# Reading a nanobody interface on a SMI1/KNR4 family protein

An isoleucine on a strand of the target offered a binder both a hydrocarbon side chain to lean on and a backbone open to hydrogen bonding. The target was a SMI1/KNR4 family protein from Flavobacterium alkalisoli, possibly a single domain of it, and the binder was a nanobody. Every structure and binding effect described here is a computed prediction, not a measurement.

Target sequence: MLEDIIDILKKNNIKPEPLFVEEINRFEKSCGVIFPATYKSFLQEMGKGAGHFMLGSDVFHKDIVDLSEGAKELIEENNLPQLPENAYVFWMHQGYQVAWFICNGNPNPDVYFFTEGEGSKDYVIMGTFTDFLDIQLQMSGLK

Starting nanobody: EVQLVESGGGLVQAGGSLRLSCVASGISLSTHAMAWYRQPPGNERDWVATIYKSSTHYADSVKGRFTVSRDNAKNTLYLQMNSLEPEDTATYYCWDIMIDIWGQGTLVTVSS

Predicted structure:
């Protein structure tokens, strides 16, 4: 599922730090959703970290356990609709950007993205979860 | 320096069509996630469409009428707007989502 991304990490001498299946299962249960297959693959390959890939973002397991409060505040402050129960916030950047997907059985879901800013008052759909990771590879200087 | 410059706006009658352009400099559009937004008079900016590689997404209000595309050789993003309605009247902006840069906008006025 993430072969291209893993190959790029290898090319850049980055050793990804996996979550194991037992950890993923406990994490999924604690979140009250069914994770998409691509997100599970992300956690299995690099859920604990991946060098400087996405450095500065909250996306790895130890950082994402507290995202719900920050995401809720950002969404409310910007008058966005409340997220549905099956939404999962998987990424935030420094308190002003947030991304989530809907856990509805799609193995590679669309990513909703919002950035607080002068011109933007609405979220976008910015591609699939794997597209989001590909964008992050570019922004991390890895491709 | 990155710049985005929109053009192609104007006055059009309801039911008509327009194609907007957004010319980029300082980046390659082929590798960036790009969006169109619009700001109706006296209102906030609303999302219209997004393109990344071959993936496109549209707001419900424009789905089936508007098409986002790009020409990588010209480094230009397009918005083809068909079956225009007076509620499509707005200033249209292109936005580079990845680096948070906006164009200056181009005004579209749809008359009844």
């Amino acid at each position: 599922m993430l072969e291209d991304i893993i190959d790029i990490l290898k090319k850049n001498n980055i050793k990804p730090e996996p979550l194991f299946v037992e950890e993923i299962n406990r994490f999924e249960k604690s979140c009250g959703v069914i994770f998409p297959a691509t997100y599970k693959s992300f956690l299995q390959e690099m859920g604990k970290g991946a060098g400087h890939f996405m450095l500065g973002s909250d996306v790895f397991h130890k950082d994402i356990v507290d995202l719900s409060e920050g995401a809720k505040e950002l969404i409310e402050e910007n008058n966005l609709p409340q997220l549905p129960e099956n939404a999962y916030v998987f990424w935030m950047h420094q308190g002003y950007q947030v991304a989530w997907f809907i856990c509805n059985g799609n193995p590679n879901p669309d990513v909703y993205f919002f950035t607080e800013g002068e011109g933007s008052k609405d979220y976008v759909i910015m591609g699939t979860f794997t597209d989001f990771l590909d964008i992050q590879l570019q922004m991390s200087g890895l491709k | 320096e990155v710049q985005l410059v929109e053009s192609g706006g104007g006055l059009v009658q309801a039911g008509g069509s327009l194609r907007l352009s957004c010319v980029a400099s300082g980046i390659s559009l082929s590798t960036h996630a790009m969006a169109w937004y619009r700001q109706p008079p006296g209102n906030e900016r609303d999302w219209v469409a997004t393109i990344y590689k071959s993936s496109t997404h549209y707001a419900d209000s424009v789905k089936g009428r508007f098409t986002v595309s790009r020409d990588n050789a010209k480094n230009t993003l397009y918005l083809q707007m068909n079956s225009l309605e007076p509620e499509d009247t707005a200033t249209y902006y292109c936005w580079d989502i990845m680096i948070d840069i906006w164009g200056q906008g181009t005004l579209v006025t749809v008359s009844s």

Residues are numbered sequentially along each chain, not by an antibody scheme. In the starting model, the nanobody's framework and CDR2 lay along the target strand carrying that isoleucine, Ile125. CDR2 also reached the target's Asp110, Asp131 and Asp134, while CDR3 met a hydrophobic patch including Phe113, Met126, Ile135 and Met139. Each mutant was made from, and compared with, the best design so far, called the parent sequence.

## 1. H57I

With H57I, predicted affinity fell sharply. The binder's His57, in CDR2, had hydrogen-bonded to target Asp110 and rested against Ile125 and Gly127. The mutant could not be placed reliably on the target. An isoleucine side chain cannot hydrogen-bond, which suggests that nonpolar contact alone was insufficient here.

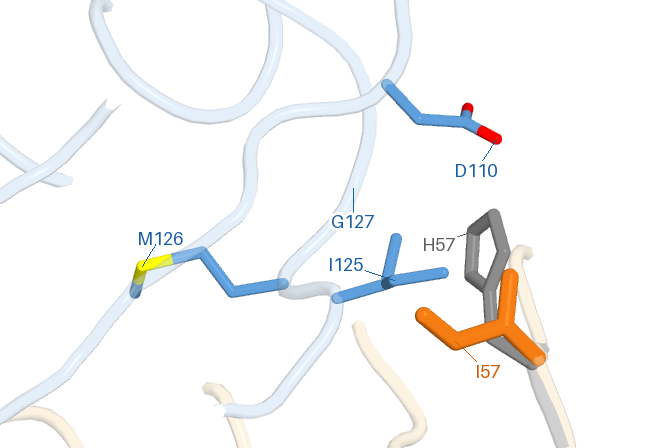
H57I laid onto the parent's pose near target Asp110, Ile125 and Gly127, with the old side chain gray, the new one orange and target residues blue. Throughout, dashed lines are the polar contacts of just the one model drawn; the text goes by what most predictions agree on, which may be fewer bonds.

## 2. H57R + D100N

H57R + D100N was predicted to be advantageous and became the parent sequence. Binder Arg57 kept the histidine's contacts with target Ile125 and Gly127 and formed a salt bridge with Asp110. Position 100, in CDR3, had no persistent contact before or after. Target Met126 also traded its contact with binder Ile97 for one with Thr50. The salt bridge is the likeliest source of the gain, but the two changes were not separated.

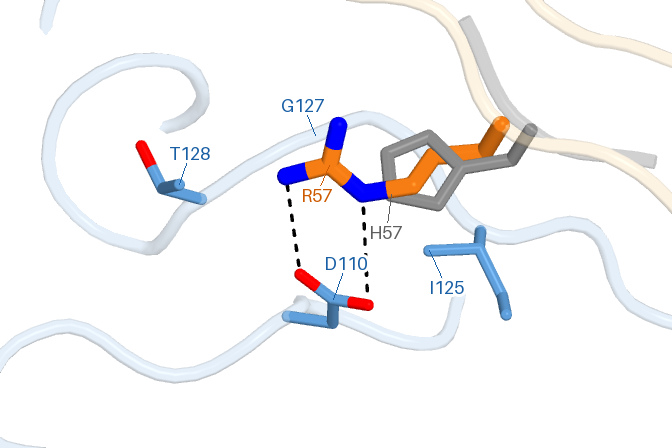
H57R beside target Asp110, Ile125 and Gly127.

## 3. R57T

R57T came out far behind in the prediction, with no dependable pose. Threonine has a hydroxyl, but it is short and uncharged. It probably could not reach target Asp110 while covering Ile125 and Gly127, as the arginine had.

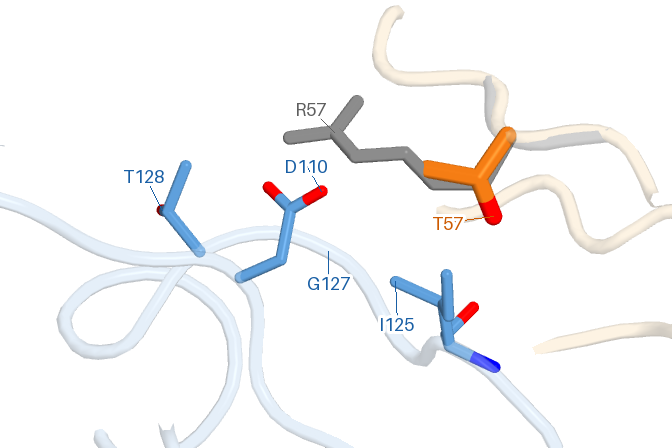
R57T laid onto the parent's pose near target Asp110, Ile125 and Gly127.

## 4. S28T + R57Y

S28T + R57Y was predicted to be severely damaging, and the binder's position became uncertain. Its Ser28, in CDR1, had made no lasting contact, so suspicion falls on position 57. Tyrosine offers length and a hydroxyl, but cannot replace the salt bridge to target Asp110.

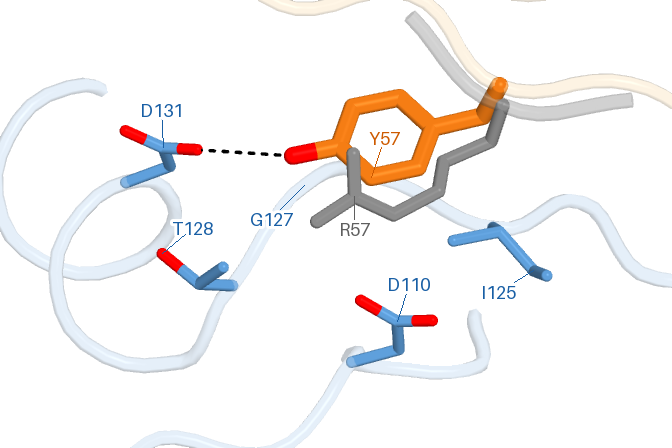
R57Y with target Asp110, Ile125, Gly127 and Asp131.

## 5. Y52R + S55Q

Predicted affinity dropped steeply for Y52R + S55Q, which yielded no trustworthy complex. In CDR2, Tyr52 had lain against target Asp131, Asp134 and Ile135, hydrogen-bonding to Asp134 and Gln138. Binder Ser55 had hydrogen-bonded to Asp131. Arginine might seem suited to this acidic helix, but losing the aromatic ring or lengthening the serine may have spoiled a close fit.

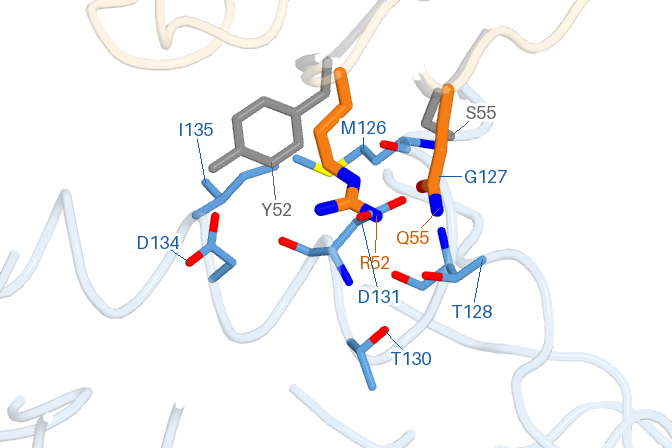
Y52R + S55Q laid onto the parent's pose near target Asp131, Asp134 and Ile135.

## 6. T50M + R57Q

T50M + R57Q was predicted to destabilize the complex greatly, leaving no credible pose. Binder Thr50, in CDR2, had hydrogen-bonded to the backbone of target Ile125 and touched Ile125 and Met126. Methionine lacks the hydroxyl, and glutamine at 57 lacks the charge that paired with target Asp110. Either loss could have been responsible.

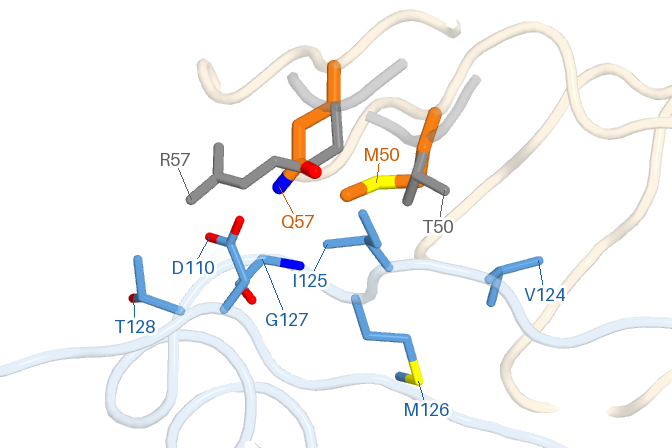
T50M + R57Q with target Asp110, Ile125, Met126 and Gly127.

## 7. I97N + M98Y

The prediction for I97N + M98Y was strongly deleterious, and no reliable arrangement emerged. In CDR3, Ile97 had pressed against target Phe113, and Met98 against target Ile135, Gln138 and Met139. The pair put a polar amide and a rigid ring into a largely hydrophobic patch, and either may have fitted poorly.

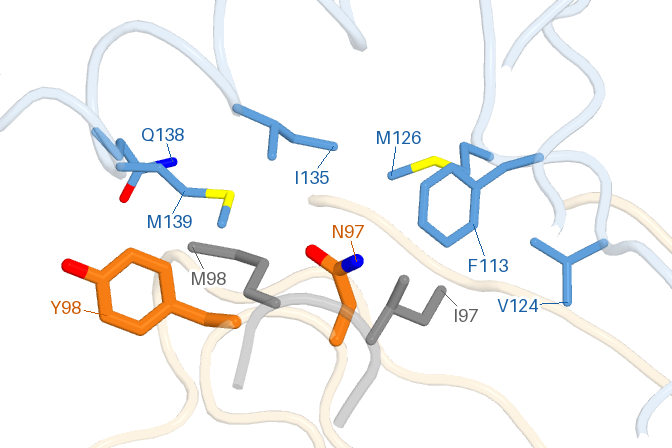
I97N + M98Y laid onto the parent's pose near target Phe113, Ile135, Gln138 and Met139.

## 8. S55A

S55A came out behind in the prediction, though the binder still docked. Ala55 only grazed target Asp131, to which the serine had hydrogen-bonded, and target Met126 switched from binder Thr50 back to Ile97. Since alanine is serine without its hydroxyl, the result suggests that this hydrogen bond was useful, although the pose survived without it.

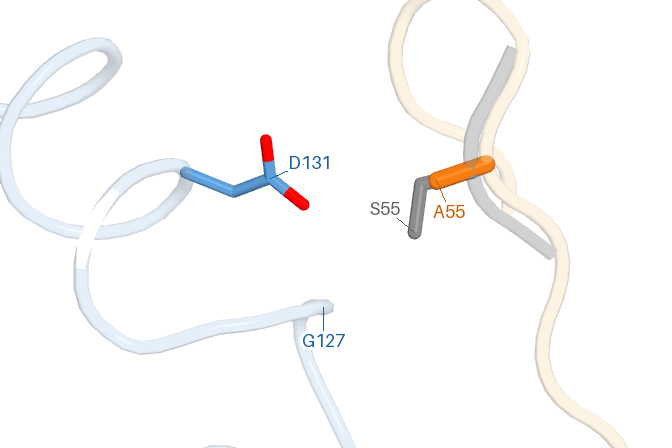
S55A beside target Gly127 and Asp131.

## 9. T50L

Under T50L, predicted affinity fell a long way, and no well-defined pose remained. Leucine might have suited the nonpolar side chains of target Ile125 and Met126. However, it is bulkier than threonine and cannot supply the side-chain hydrogen bond to the Ile125 backbone, which may explain the loss.

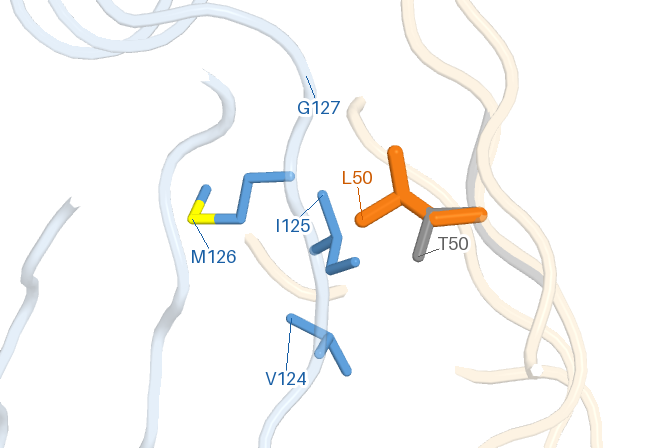
T50L laid onto the parent's pose near target Val124, Ile125 and Met126.

## 10. S55R + R57I

S55R + R57I was predicted to be highly damaging, and the binder could not be positioned with confidence. The pair removed both the serine that bonded to target Asp131 and the arginine that paired with Asp110. Isoleucine at 57 had already fared badly alone, so little can be concluded about arginine at 55, except that it did not compensate.

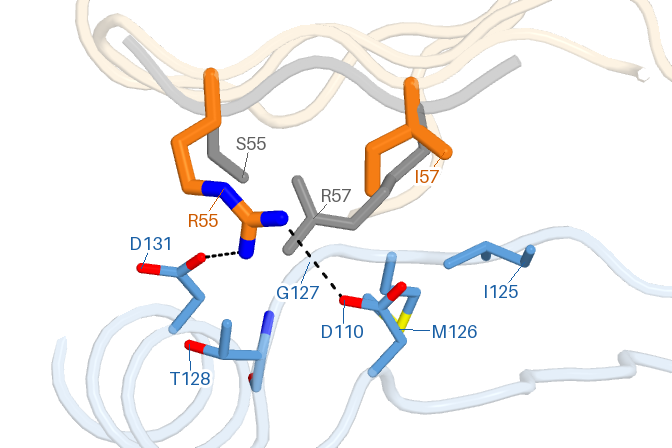
S55R + R57I with target Asp110, Ile125, Gly127 and Asp131.

## 11. Y52W + S55N

Y52W + S55N finished far behind in the prediction, without a settled pose. Tryptophan is aromatic but lacks the tyrosine hydroxyl, a likely partner of target Asp134 and Gln138. Asparagine is polar but larger than the serine that met target Asp131. Crowding against the helix is plausible, though neither change was tested alone.

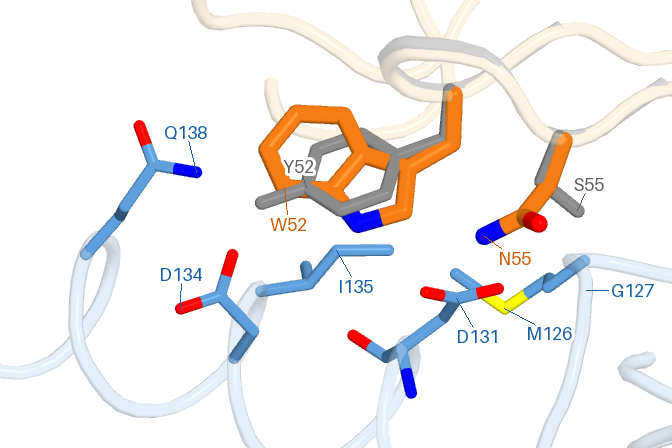
Y52W + S55N laid onto the parent's pose near target Asp131, Asp134, Ile135 and Gln138.

## 12. T50I

T50I was predicted to be very deleterious and gave no convincing pose. Isoleucine keeps threonine's branching but puts an ethyl group in place of the hydroxyl. Together with the leucine and methionine mutants, this suggests that position 50 needed a small side chain able to bond to the target's Ile125 backbone.

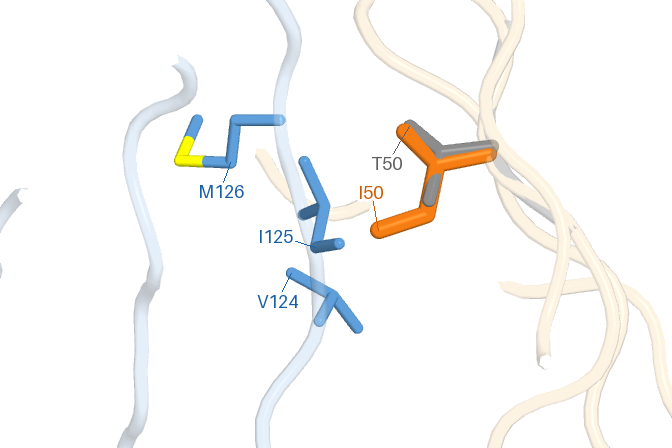
T50I laid onto the parent's pose near target Val124, Ile125 and Met126.

## 13. R57E

Predicted affinity plunged with R57E, and the binding pose was left unresolved. Glutamate would put a negative charge beside target Asp110, probably turning attraction into repulsion. Only histidine and arginine, both basic residues with flat, hydrogen-donating groups, had supported a pose from this position.

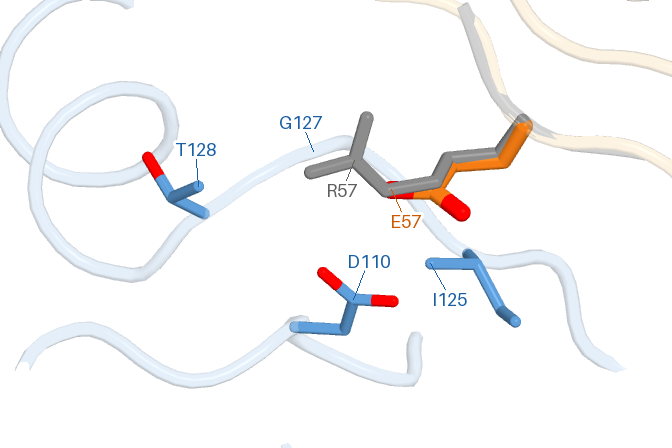
R57E laid onto the parent's pose near target Asp110, Ile125 and Gly127.

## 14. M98L

M98L was predicted to destabilize the complex severely, and no secure placement was found. Leucine is also hydrophobic, so polarity is an unlikely explanation. Methionine's flexible, unbranched chain may have settled among target Ile135, Gln138 and Met139 in a way that a branched one could not.

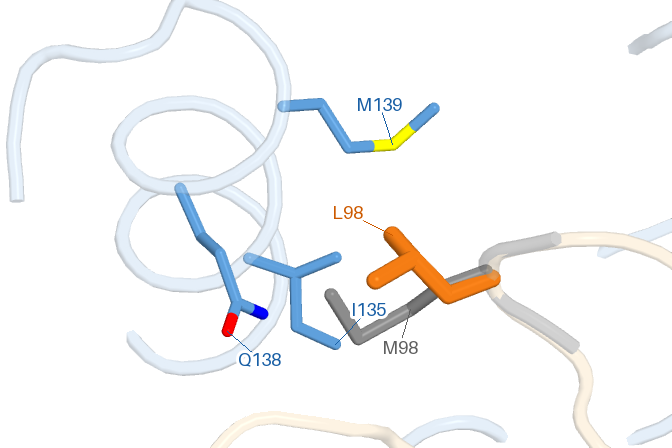
M98L with target Ile135, Gln138 and Met139.

## 15. A33V + W95L

For A33V + W95L, predicted affinity fell and the binder shifted. In CDR1, Val33 made fuller contact with target Ile135 than alanine had. In CDR3, Leu95 touched target Val124, whereas tryptophan had rested on Thr115.

Binder Tyr37 moved its hydrogen bond from the backbone of target Asp122 to that of Ile125. Binder Asn100 gained a bond to the target's Thr115 backbone, while binder Thr31 lost its bond to Gln138. Even relief of the like-charge pairing between binder Asp46 and target Asp122 did not offset the cost. The large tryptophan may have held the original orientation, but its role was not isolated.

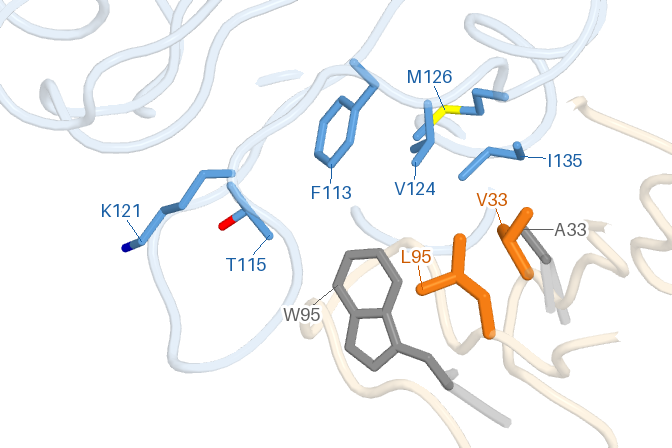
A33V + W95L with target Phe113, Thr115, Val124 and Ile135.

## 16. S28T + H32R

S28T + H32R came out ahead in the prediction and became the parent sequence. Neither CDR1 position had made a persistent contact; afterwards Thr28 still made none, and Arg32 only brushed target Met139. Elsewhere, binder Trp95 and Ile97 gained contact with target Val124. Binder Thr31 exchanged its hydrogen bond to target Gln138 for simple packing, and Tyr52 lost its bond to Gln138 and its contact with Asp131. The benefit may have come indirectly, through the seating of CDR3, and cannot be assigned to either change.

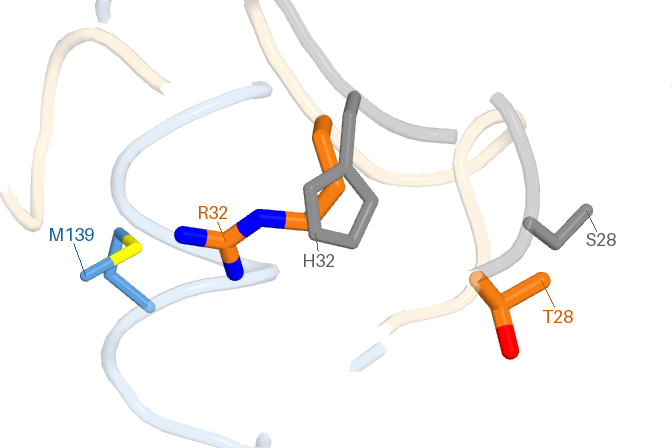
H32R and S28T, with target Met139.

## 17. I97L + M98N

I97L + M98N was predicted to be heavily damaging, with no reliable pose. In the current parent, binder Ile97 touched target Phe113, Val124 and Met126. Binder Met98 nestled among target Trp91, Phe113, Met126, Ile135 and Met139, its backbone bonded to target Gln97. A short, polar asparagine would probably fill that pocket poorly, although the altered branching at binder position 97 may have contributed.

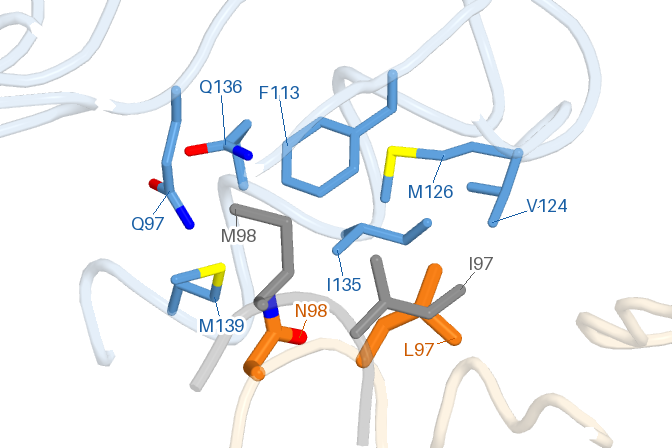
I97L + M98N with target Phe113, Val124, Met126, Ile135 and Met139.

## 18. S54D

Predicted affinity rose with S54D, and the change was kept. Neither serine nor aspartate at this CDR2 position held a steady contact with the target, so the contacts do not explain the gain.

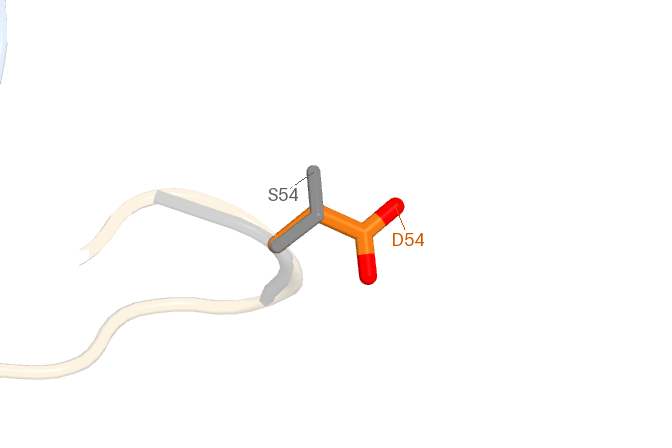
S54D, with no target residue close enough to be drawn.

## What the predictions favor

The best design carried S28T + H32R + S54D + H57R + D100N. It came out far ahead of the starting nanobody in the prediction, with a confidently modelled interface.

Final nanobody: EVQLVESGGGLVQAGGSLRLSCVASGITLSTRAMAWYRQPPGNERDWVATIYKDSTRYADSVKGRFTVSRDNAKNTLYLQMNSLEPEDTATYYCWDIMINIWGQGTLVTVSS

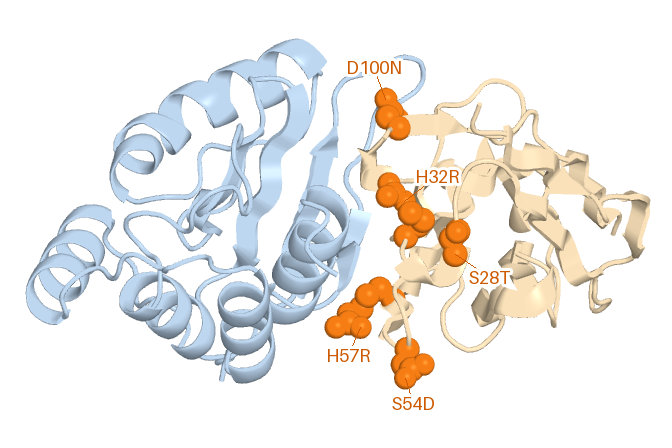
The final complex, with the target pale blue, the binder pale orange and the side chains that differ from the start as orange spheres.

In CDR2, the predictions favor a basic residue at 57, with arginine pairing with target Asp110 and covering Ile125 and Gly127. They favor small hydroxyl-bearing residues at 50 and 55: threonine for the target's Ile125 backbone and serine for Asp131. Binder Tyr52 met target Asp134 and Ile135, though it was only ever replaced together with Ser55. Binder Lys53, never varied, formed a salt bridge with Asp134.

In CDR3, they favor flexible, hydrophobic Met98 for the pocket around target Trp91, Phe113, Met126, Ile135 and Met139. Less directly, they support keeping binder Ile97 and Trp95 over target Phe113, Thr115 and Val124. Binder Asn100 ended up against target Thr115 and bonded to Ser120, while the untested framework residues Tyr37 and Trp47 covered the target strand around Val124.

The predictions argue against acidic, short or purely nonpolar side chains at binder position 57, larger hydrophobic ones at 50, loss of the hydroxyl at 55, and even a conservative leucine at 98. They favor preserving these close fits, extending the charge pairing where a partner is within reach, and exploring loop positions at the edge of the interface.